# Designing a minibinder against a Chloroflexota GNAT acetyltransferase

An arginine projects from a strand near the N-terminus of this target, a GNAT family N-acetyltransferase from a Chloroflexota bacterium. Beside the strand runs a helix with a hydrophobic patch and charged residues at either end, and together they form the site for a 63-residue helical minibinder. All structures and binding effects here are computed, not measured, and may be mistaken.

Target sequence: MELQIVRTRHPPDAYLQQLVTLLRSEYAEINLDDLRGRLALLPDDDRFFLALDAEILIGYAHFRVTHGLAHEEGVELLDLIVSAPHRREGVGRRLMTAGEIWAVQAERAKLVFRADVVRTEVLAFFSALGYEPTSTSQEYVRDLGAARRAEAPTRPQ

Starting binder: MKTRREEWREIFEEIVKEVPPEDRKRLLKALGELIGRAGDAGEKDLSDILQIFAEALLEKMKE

Structure prediction before any mutation:
Amino acid sequence: MELQIVRTRHPPDAYLQQLVTLLRSEYAEINLDDLRGRLALLPDDDRFFLALDAEILIGYAHFRVTHGLAHEEGVELLDLIVSAPHRREGVGRRLMTAGEIWAVQAERAKLVFRADVVRTEVLAFFSALGYEPTSTSQEYVRDLGAARRAEAPTRPQ
Amino acid sequence: MKTRREEWREIFEEIVKEVPPEDRKRLLKALGELIGRAGDAGEKDLSDILQIFAEALLEKMKE
Repeated sequence: MELQIVRTRHPPDAYLQQLVTLLRSEYAEINLDDLRGRLALLPDDDRFFLALDAEILIGYAHFRVTHGLAHEEGVELLDLIVSAPHRREGVGRRLMTAGEIWAVQAERAKLVFRADVVRTEVLAFFSALGYEPTSTSQEYVRDLGAARRAEAPTRPQ
Repeated sequence: MKTRREEWREIFEEIVKEVPPEDRKRLLKALGELIGRAGDAGEKDLSDILQIFAEALLEKMKE
């Protein structure tokens, strides 16, 4: 395997269909038009890292600069995906190292990742890279749209 | 047999030994900028070679 790591602000069109395929391995129902639309809305501070084996996309990582008033700015890993046939070949490690280099270049002191605590294989991977757990949090969600479509309109007073 | 990446890595490991410790962070920042510019320009091979250099330098900085 002749692995190359490419850092980019905007994944090239030539790789977008392959990126769709890779994303579907971890996420429901995304198509090329969805991906293009989502990419167009992302902050300019985001960075993508593509792992290529002779023009074949075998992994990717997505990082975002975090900003805050109450804590140091950092870098957050939003996605790390390696295609199943290429797992345990060091691809994930190289993608994370590329992100760490970018974080140092951008003068950020921390690289942060959040994972489900039940995904023990993911936690083991990051522990082997020297990442340490710091906190556990609860996600709360409120649906602001679809539930209200089911109610009949009420008449005013 | 060595891959192309392994050959580049060995070259850069020797080069980073000659970089004074006080200059390493500044060099890493410059490499990061060049990696980004090469990637934005579609220079995939150059971006990857520079990435290998930066990896060797980062590893040296951790010693």

The arginine is the target's Arg7. The binder's helix 2 lies across it and the target's Ile101, Val104 and Gln105, while helix 3 follows the strand and reaches the target's Arg94. Each mutant is built on the best design so far and compared with it.

## The rim of the site

K44L + D45N is predicted to leave binding about the same. The binder's Lys44 hydrogen-bonds to the target's Gln4, forms a salt bridge with its Glu55 and rests against its Val6 and Leu52. Leucine keeps only the Val6 contact, while Asn45 preserves the aspartate's hydrogen bond to Gln4. The lysine's polar contacts therefore seem dispensable here, but the starting design stays.

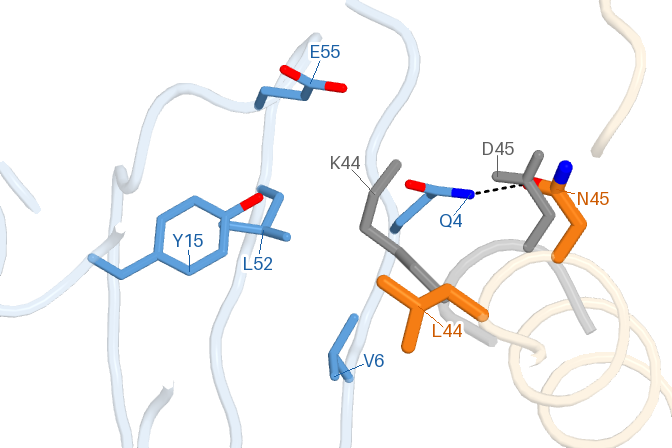
K44L + D45N near the target's Gln4, Val6 and Glu55, with old side chains gray, new ones orange and target residues blue. The close-ups each come from a single predicted structure, whose polar contacts are dashed; only those that persist from model to model count as bonds in the text.

K29R also makes no appreciable difference to predicted binding and is not kept. Lysine lies against the target's Gln105 and forms a salt bridge with Glu107. Arginine stays near both and reaches Val104, but no longer makes that bridge, so the trade may be even.

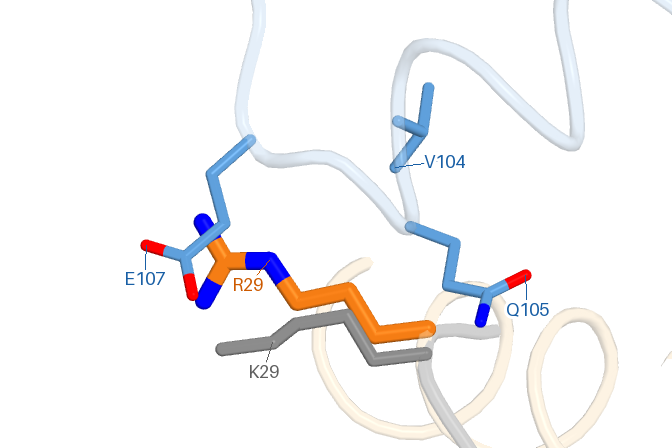
K29R beside the target's Val104, Gln105 and Glu107.

## Arg7 and its strand

I35K is predicted to diminish binding. The isoleucine leans on the target's Arg7, and with lysine there the binder has no reliable placement. An arginine's hydrocarbon stem makes a good partner for a nonpolar side chain, whereas a second positive charge probably repels it.

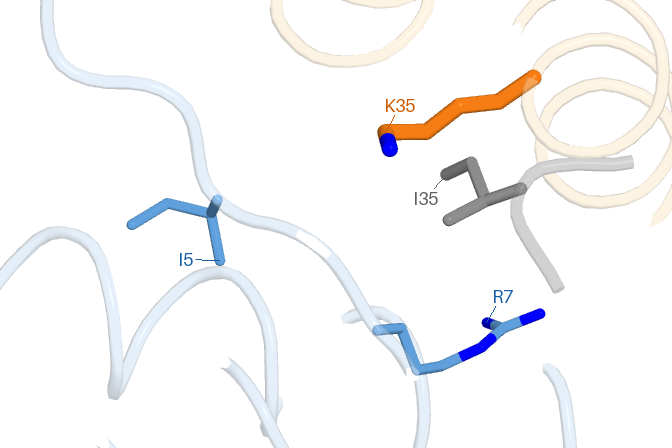
I35K next to the target's Ile5 and Arg7.

With G32N + I35T + A54E + L58A, computed binding is essentially unchanged. Asn32 keeps the glycine's backbone hydrogen bond to the target's Arg7 and adds contact with Gln105, and Thr35 still touches Arg7. Glu54 exchanges the alanine's contact with the target's Ile101 for a salt bridge to Arg7, while Ala58 remains peripheral. Gains and losses may cancel, and the mutant is set aside.

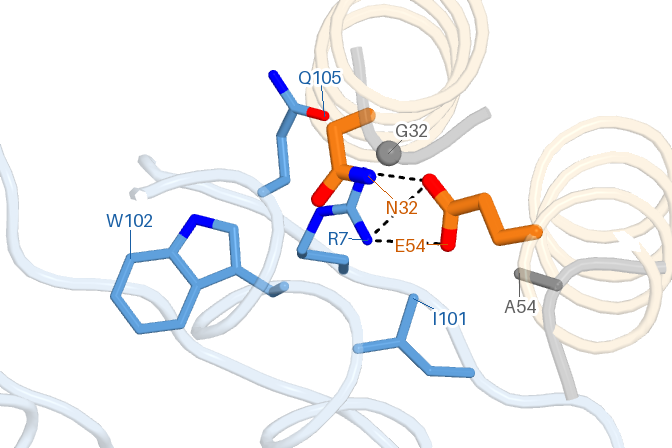
G32N and A54E among the target's Arg7, Ile101 and Gln105.

L28M + I35V + D45T + D48E is predicted to diminish binding. The original Leu28 covers the target's Ile101 and Val104, Ile35 meets Arg7, and both aspartates contact Gln4. The mutant cannot be positioned with confidence, so these conservative-looking replacements cannot be judged separately.

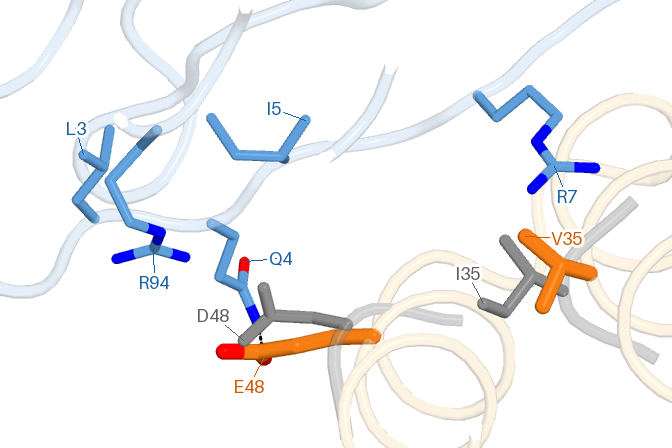
D48E and I35V with the target's Gln4, Ile5, Arg7 and Arg94.

For G36Y + D40E + Q51D + L58M, the prediction is sharply diminished binding, again with an uncertain placement. The binder's Gly36 sits just off the target's Arg7, Asp40 pairs with Arg9, Gln51 touches Ala98 and Leu58 skirts the helix. A tyrosine may not fit so near the strand, though any of the replacements could contribute.

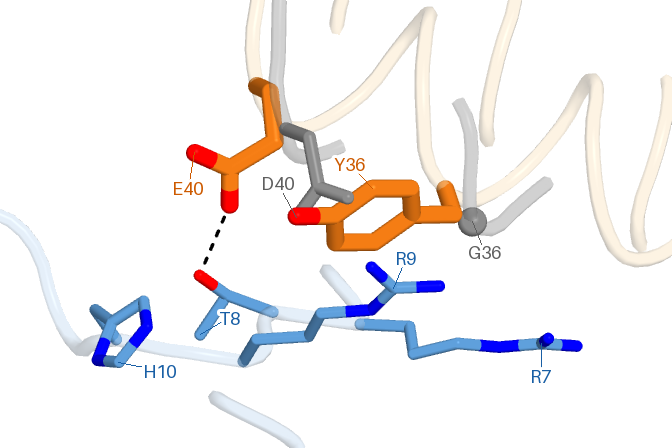
D40E and G36Y along the target's Arg7, Thr8, Arg9 and His10.

E33D + D48E is predicted to diminish binding. Position 33 only grazes the target with either side chain. Asp48, however, touches the target's Gln4, hydrogen-bonds to the Ile5 backbone and forms a salt bridge with Arg94, and glutamate keeps only the bridge. Its extra methylene probably carries the carboxylate out of register with the strand.

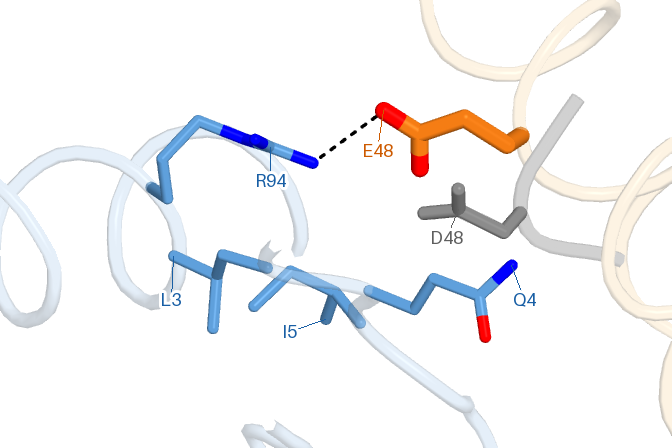
D48E near the target's Gln4, Ile5 and Arg94.

## Between the strand and the helix

G32S is predicted to boost binding greatly and becomes the best design so far. Serine keeps the glycine's backbone hydrogen bond to the target's Arg7, and its side chain adds hydrogen bonds to both Arg7 and Gln105. A small hydroxyl seems well sized to link the target's strand and helix. Serine is also less flexible than glycine, which may steady helix 2.

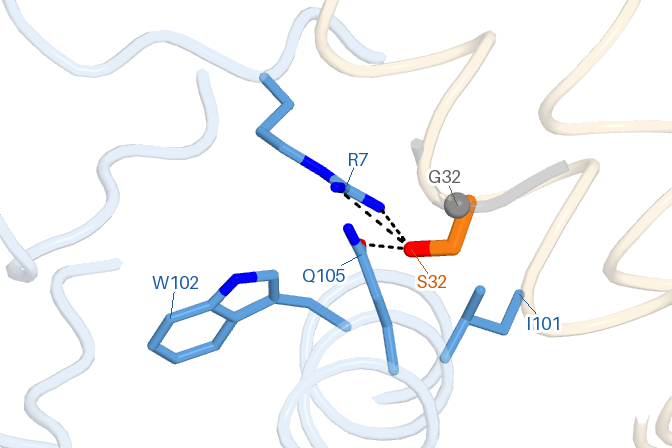
G32S among the target's Arg7, Ile101, Trp102 and Gln105.

D48N leaves predicted binding roughly where it is and is not adopted on its own. Asparagine gives up the salt bridge to the target's Arg94 but retains the Gln4 contact and the hydrogen bond to the Ile5 backbone. Taken with the glutamate mutants, this suggests that length matters more than charge here.

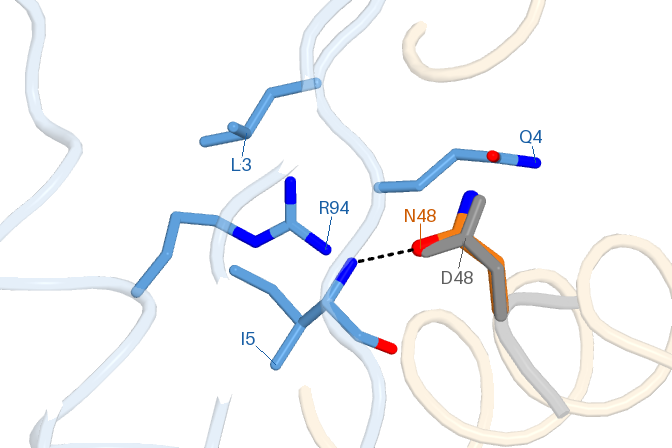
D48N beside the target's Gln4, Ile5 and Arg94.

L28R + S32Q + E33Q + D48N is predicted to diminish binding severely, and no dependable binding mode emerges. Asn48 is tolerated alone, so suspicion falls on the rest. Arg28 brings a charge to the target's hydrophobic Ile101 and Val104, Gln32 may be too long for the serine's niche, and Gln33 replaces a glutamate that now hydrogen-bonds to the target's Gln105.

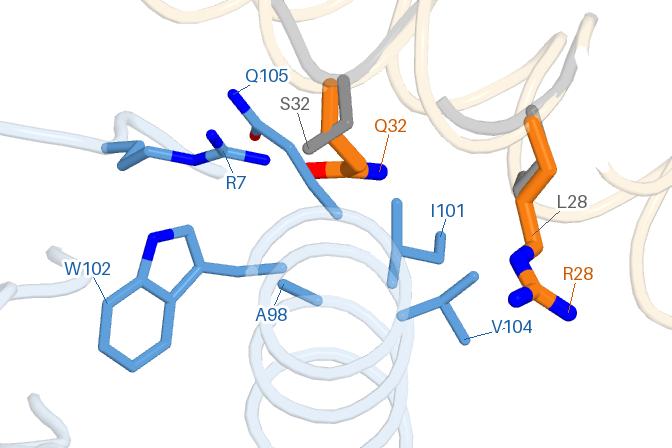
S32Q and L28R, laid onto the earlier design's pose, with the target's Arg7, Ile101, Val104 and Gln105.

E33D + I35L + K44G + E55L likewise greatly diminishes predicted binding and leaves the placement unresolved. It alters the binder's partners for the target's Gln105, Arg7, Val6 and Arg94 all at once. Glycine cannot cover Val6 as lysine or leucine does and may loosen helix 3, while Leu55 cannot form the glutamate's salt bridge to Arg94.

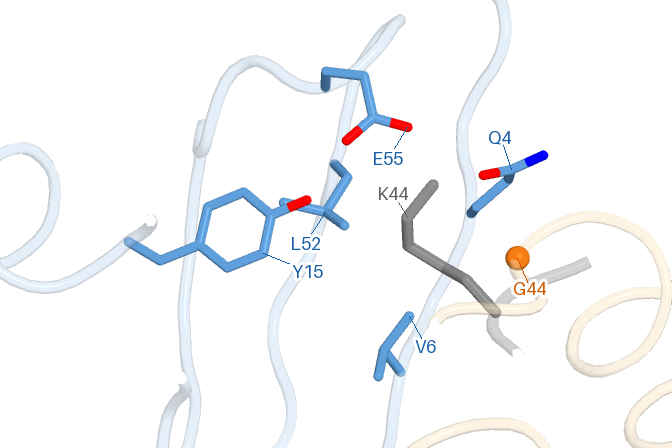
K44G facing the target's Val6, Leu52 and Glu55.

## Arg94 and the target helix

A large drop in binding is predicted for E55I + L58R. Ile55 still touches the target's Thr97 but loses the salt bridge to Arg94. Arg58 gains a bridge to the target's Glu100, which leucine only brushes, while the binder's Leu28 slips off Ile101. The new charge pair apparently cannot make up for these losses.

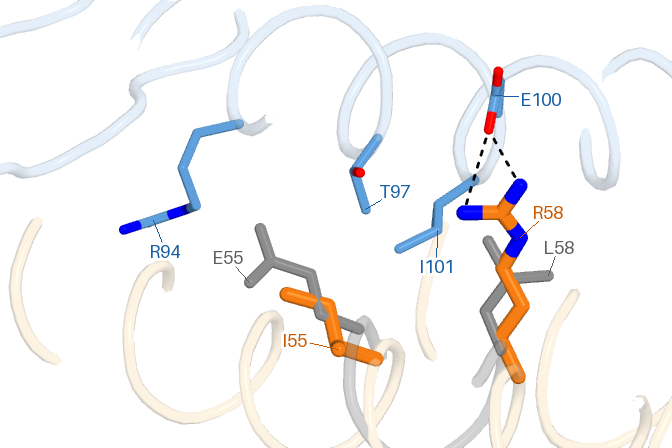
E55I + L58R along the target's Arg94, Thr97, Glu100 and Ile101.

R5K + G36L is also predicted to diminish binding strongly. Lys5 remains uncomfortably near the like-charged Arg94 of the target, and swaps the arginine's close contact with it for a hydrogen bond to the Leu3 backbone. Leu36 presses against the target's Arg7, Thr8 and Arg9, where glycine makes almost no contact. The contacts do not explain the loss, although crowding at position 36 would fit the tyrosine mutant too.

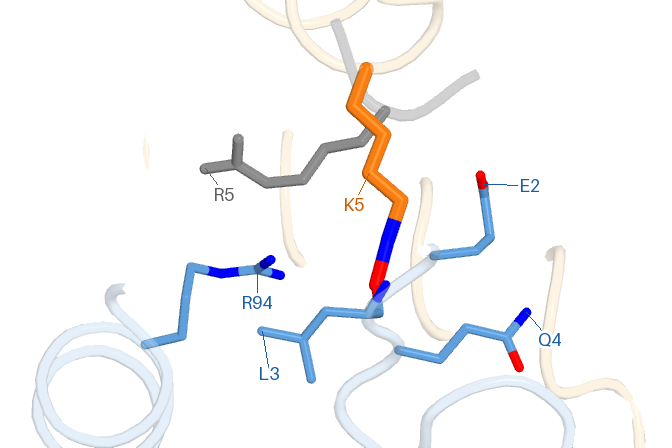
R5K near the target's Glu2, Leu3 and Arg94.

D48N + Q51N + A54G + K62R is predicted to boost binding substantially, and all four replacements are carried forward. Asn48 holds the strand as before, without the bridge to the target's Arg94. Position 51 shifts from the target's Ala98 to Ile5, Gly54 largely withdraws from Ile101, and Arg62 keeps the salt bridge that lysine makes with Glu100.

Smaller side chains at 51 and 54 may let the binder settle closer, as its Ser32 now reaches the target's Ile101 and its Lys29 reaches Val104. D48N alone is neutral, so the gain probably involves the others, but none is isolated.

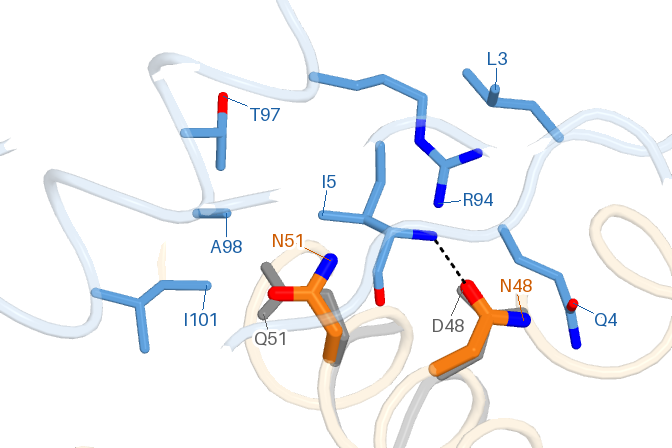
D48N and Q51N with the target's Gln4, Ile5, Arg94 and Ala98.

## The N-terminal segment and strand edge

R4Q + R5A + S32H + D40E is predicted to diminish binding steeply, with no trustworthy placement. The binder's Arg4 and Arg5 contact the target's Glu2 and Arg94, and Asp40 pairs with Arg9. Histidine puts a ring where serine fits between Arg7 and Gln105, which is a plausible but unproven cause.

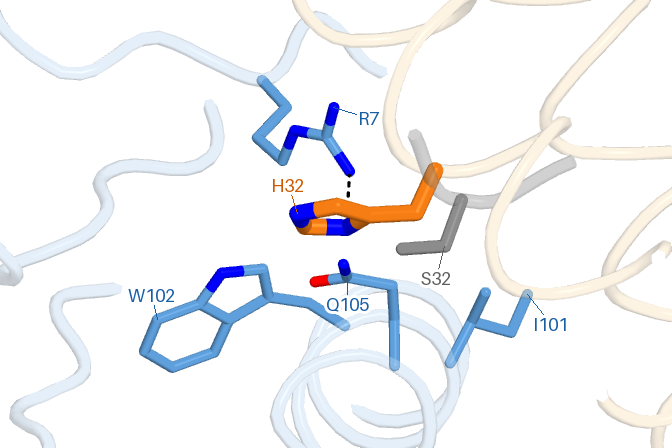
S32H among the target's Arg7, Ile101, Trp102 and Gln105.

With T3N + R4H + D40Q + S47Y, predicted binding is much diminished. Asn3 and His4 lose their predecessors' contacts with the target's Glu2, and neutral Gln40 loses the salt bridge to Arg9. Tyr47 hydrogen-bonds to the backbone of the target's Ile5 and Arg7, which serine hardly reaches, but the binder's Lys44 leaves Val6. The ring may be wedging helix 3 away from the strand.

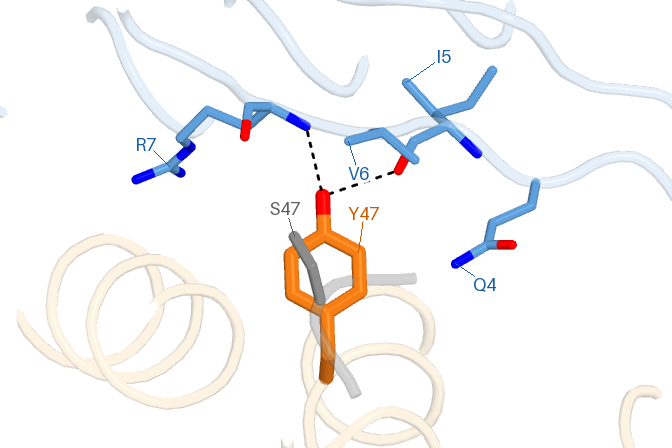
S47Y against the target's Gln4, Ile5, Val6 and Arg7.

L34Q + S47A is predicted to boost binding and becomes the best design so far. Position 34 has no lasting target contact with either residue, and Ala47 only skims the target's Ile5. The binder's Asp40 gains a hydrogen bond to Thr8, but other contacts disappear, so the interface offers no clear explanation. Alanine's preference for helices may help.

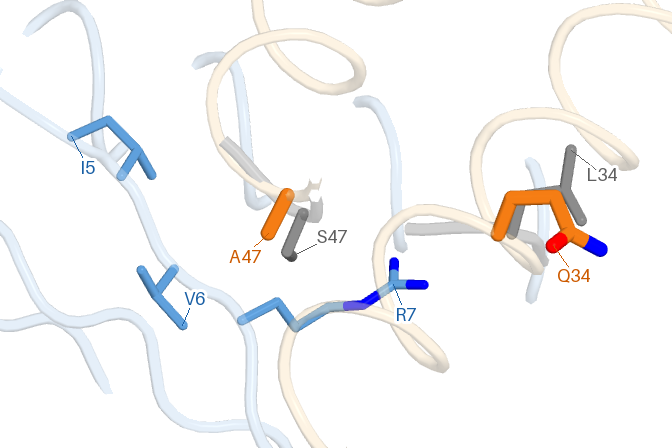
S47A and L34Q with the target's Ile5, Val6 and Arg7.

K29N + N48H is predicted to diminish binding heavily. Asn29 is too short to keep the lysine's hold on the target's Val104 and has no charge to pair with Glu107. His48 still touches the target's Gln4, but hydrogen-bonds to Glu2 instead of the Ile5 backbone. Both losses may contribute.

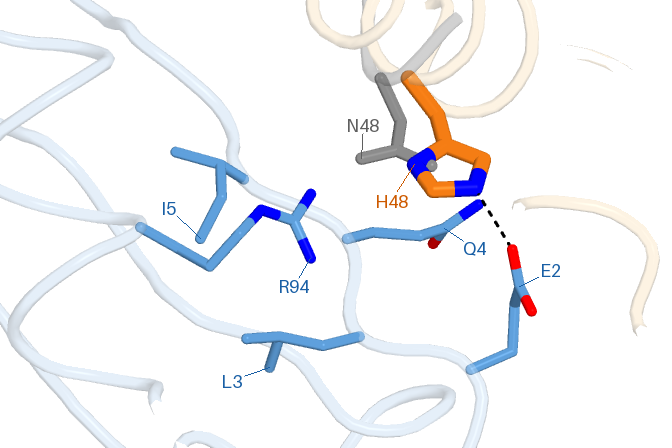
N48H near the target's Glu2, Gln4, Ile5 and Arg94.

## What the target wants from a binder

The best design overall carries G32S + L34Q + S47A + D48N + Q51N + A54G + K62R. It is predicted to bind far better than the start, with a confidently modelled interface.

Final binder: MKTRREEWREIFEEIVKEVPPEDRKRLLKALSEQIGRAGDAGEKDLANILNIFGEALLEKMRE

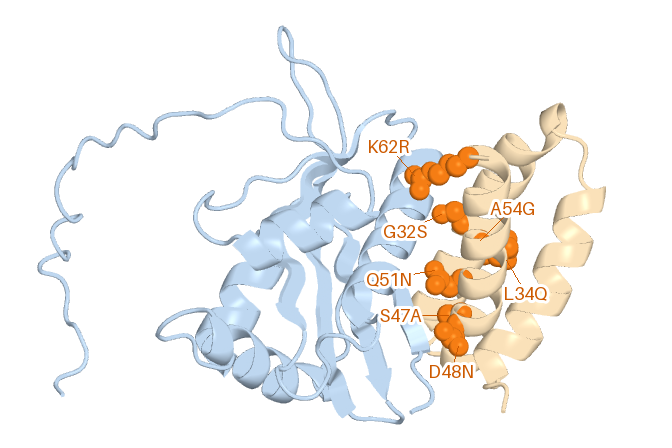
The whole final complex, with the target pale blue, the binder pale orange and side chains that differ from the start as orange spheres.

The predictions most clearly favor serine at binder position 32, linking the target's Arg7 and Gln105. They also favor an uncharged side chain such as Ile35 against Arg7, and a short Asn or Asp at 48 to hydrogen-bond to the target's Ile5 backbone.

The remaining preferences rest mostly on combined replacements. The favored design keeps hydrophobic Leu28 over the target's Ile101 and Val104, and small residues at 36, 47, 51 and 54. Around the rim it pairs Asp40 with the target's Arg9, Glu55 with Arg94, a long basic residue at 29 with Glu107, and Arg62 with Glu100.

The predictions argue against a positive charge at 35 and, less directly, against one at 28, bulk at 32, 36 or 47, a longer side chain at 48, and losing the acid at 40 or 55. Added contacts alone do not signal better predicted binding: this site seems to prefer compact side chains that let the helices lie close.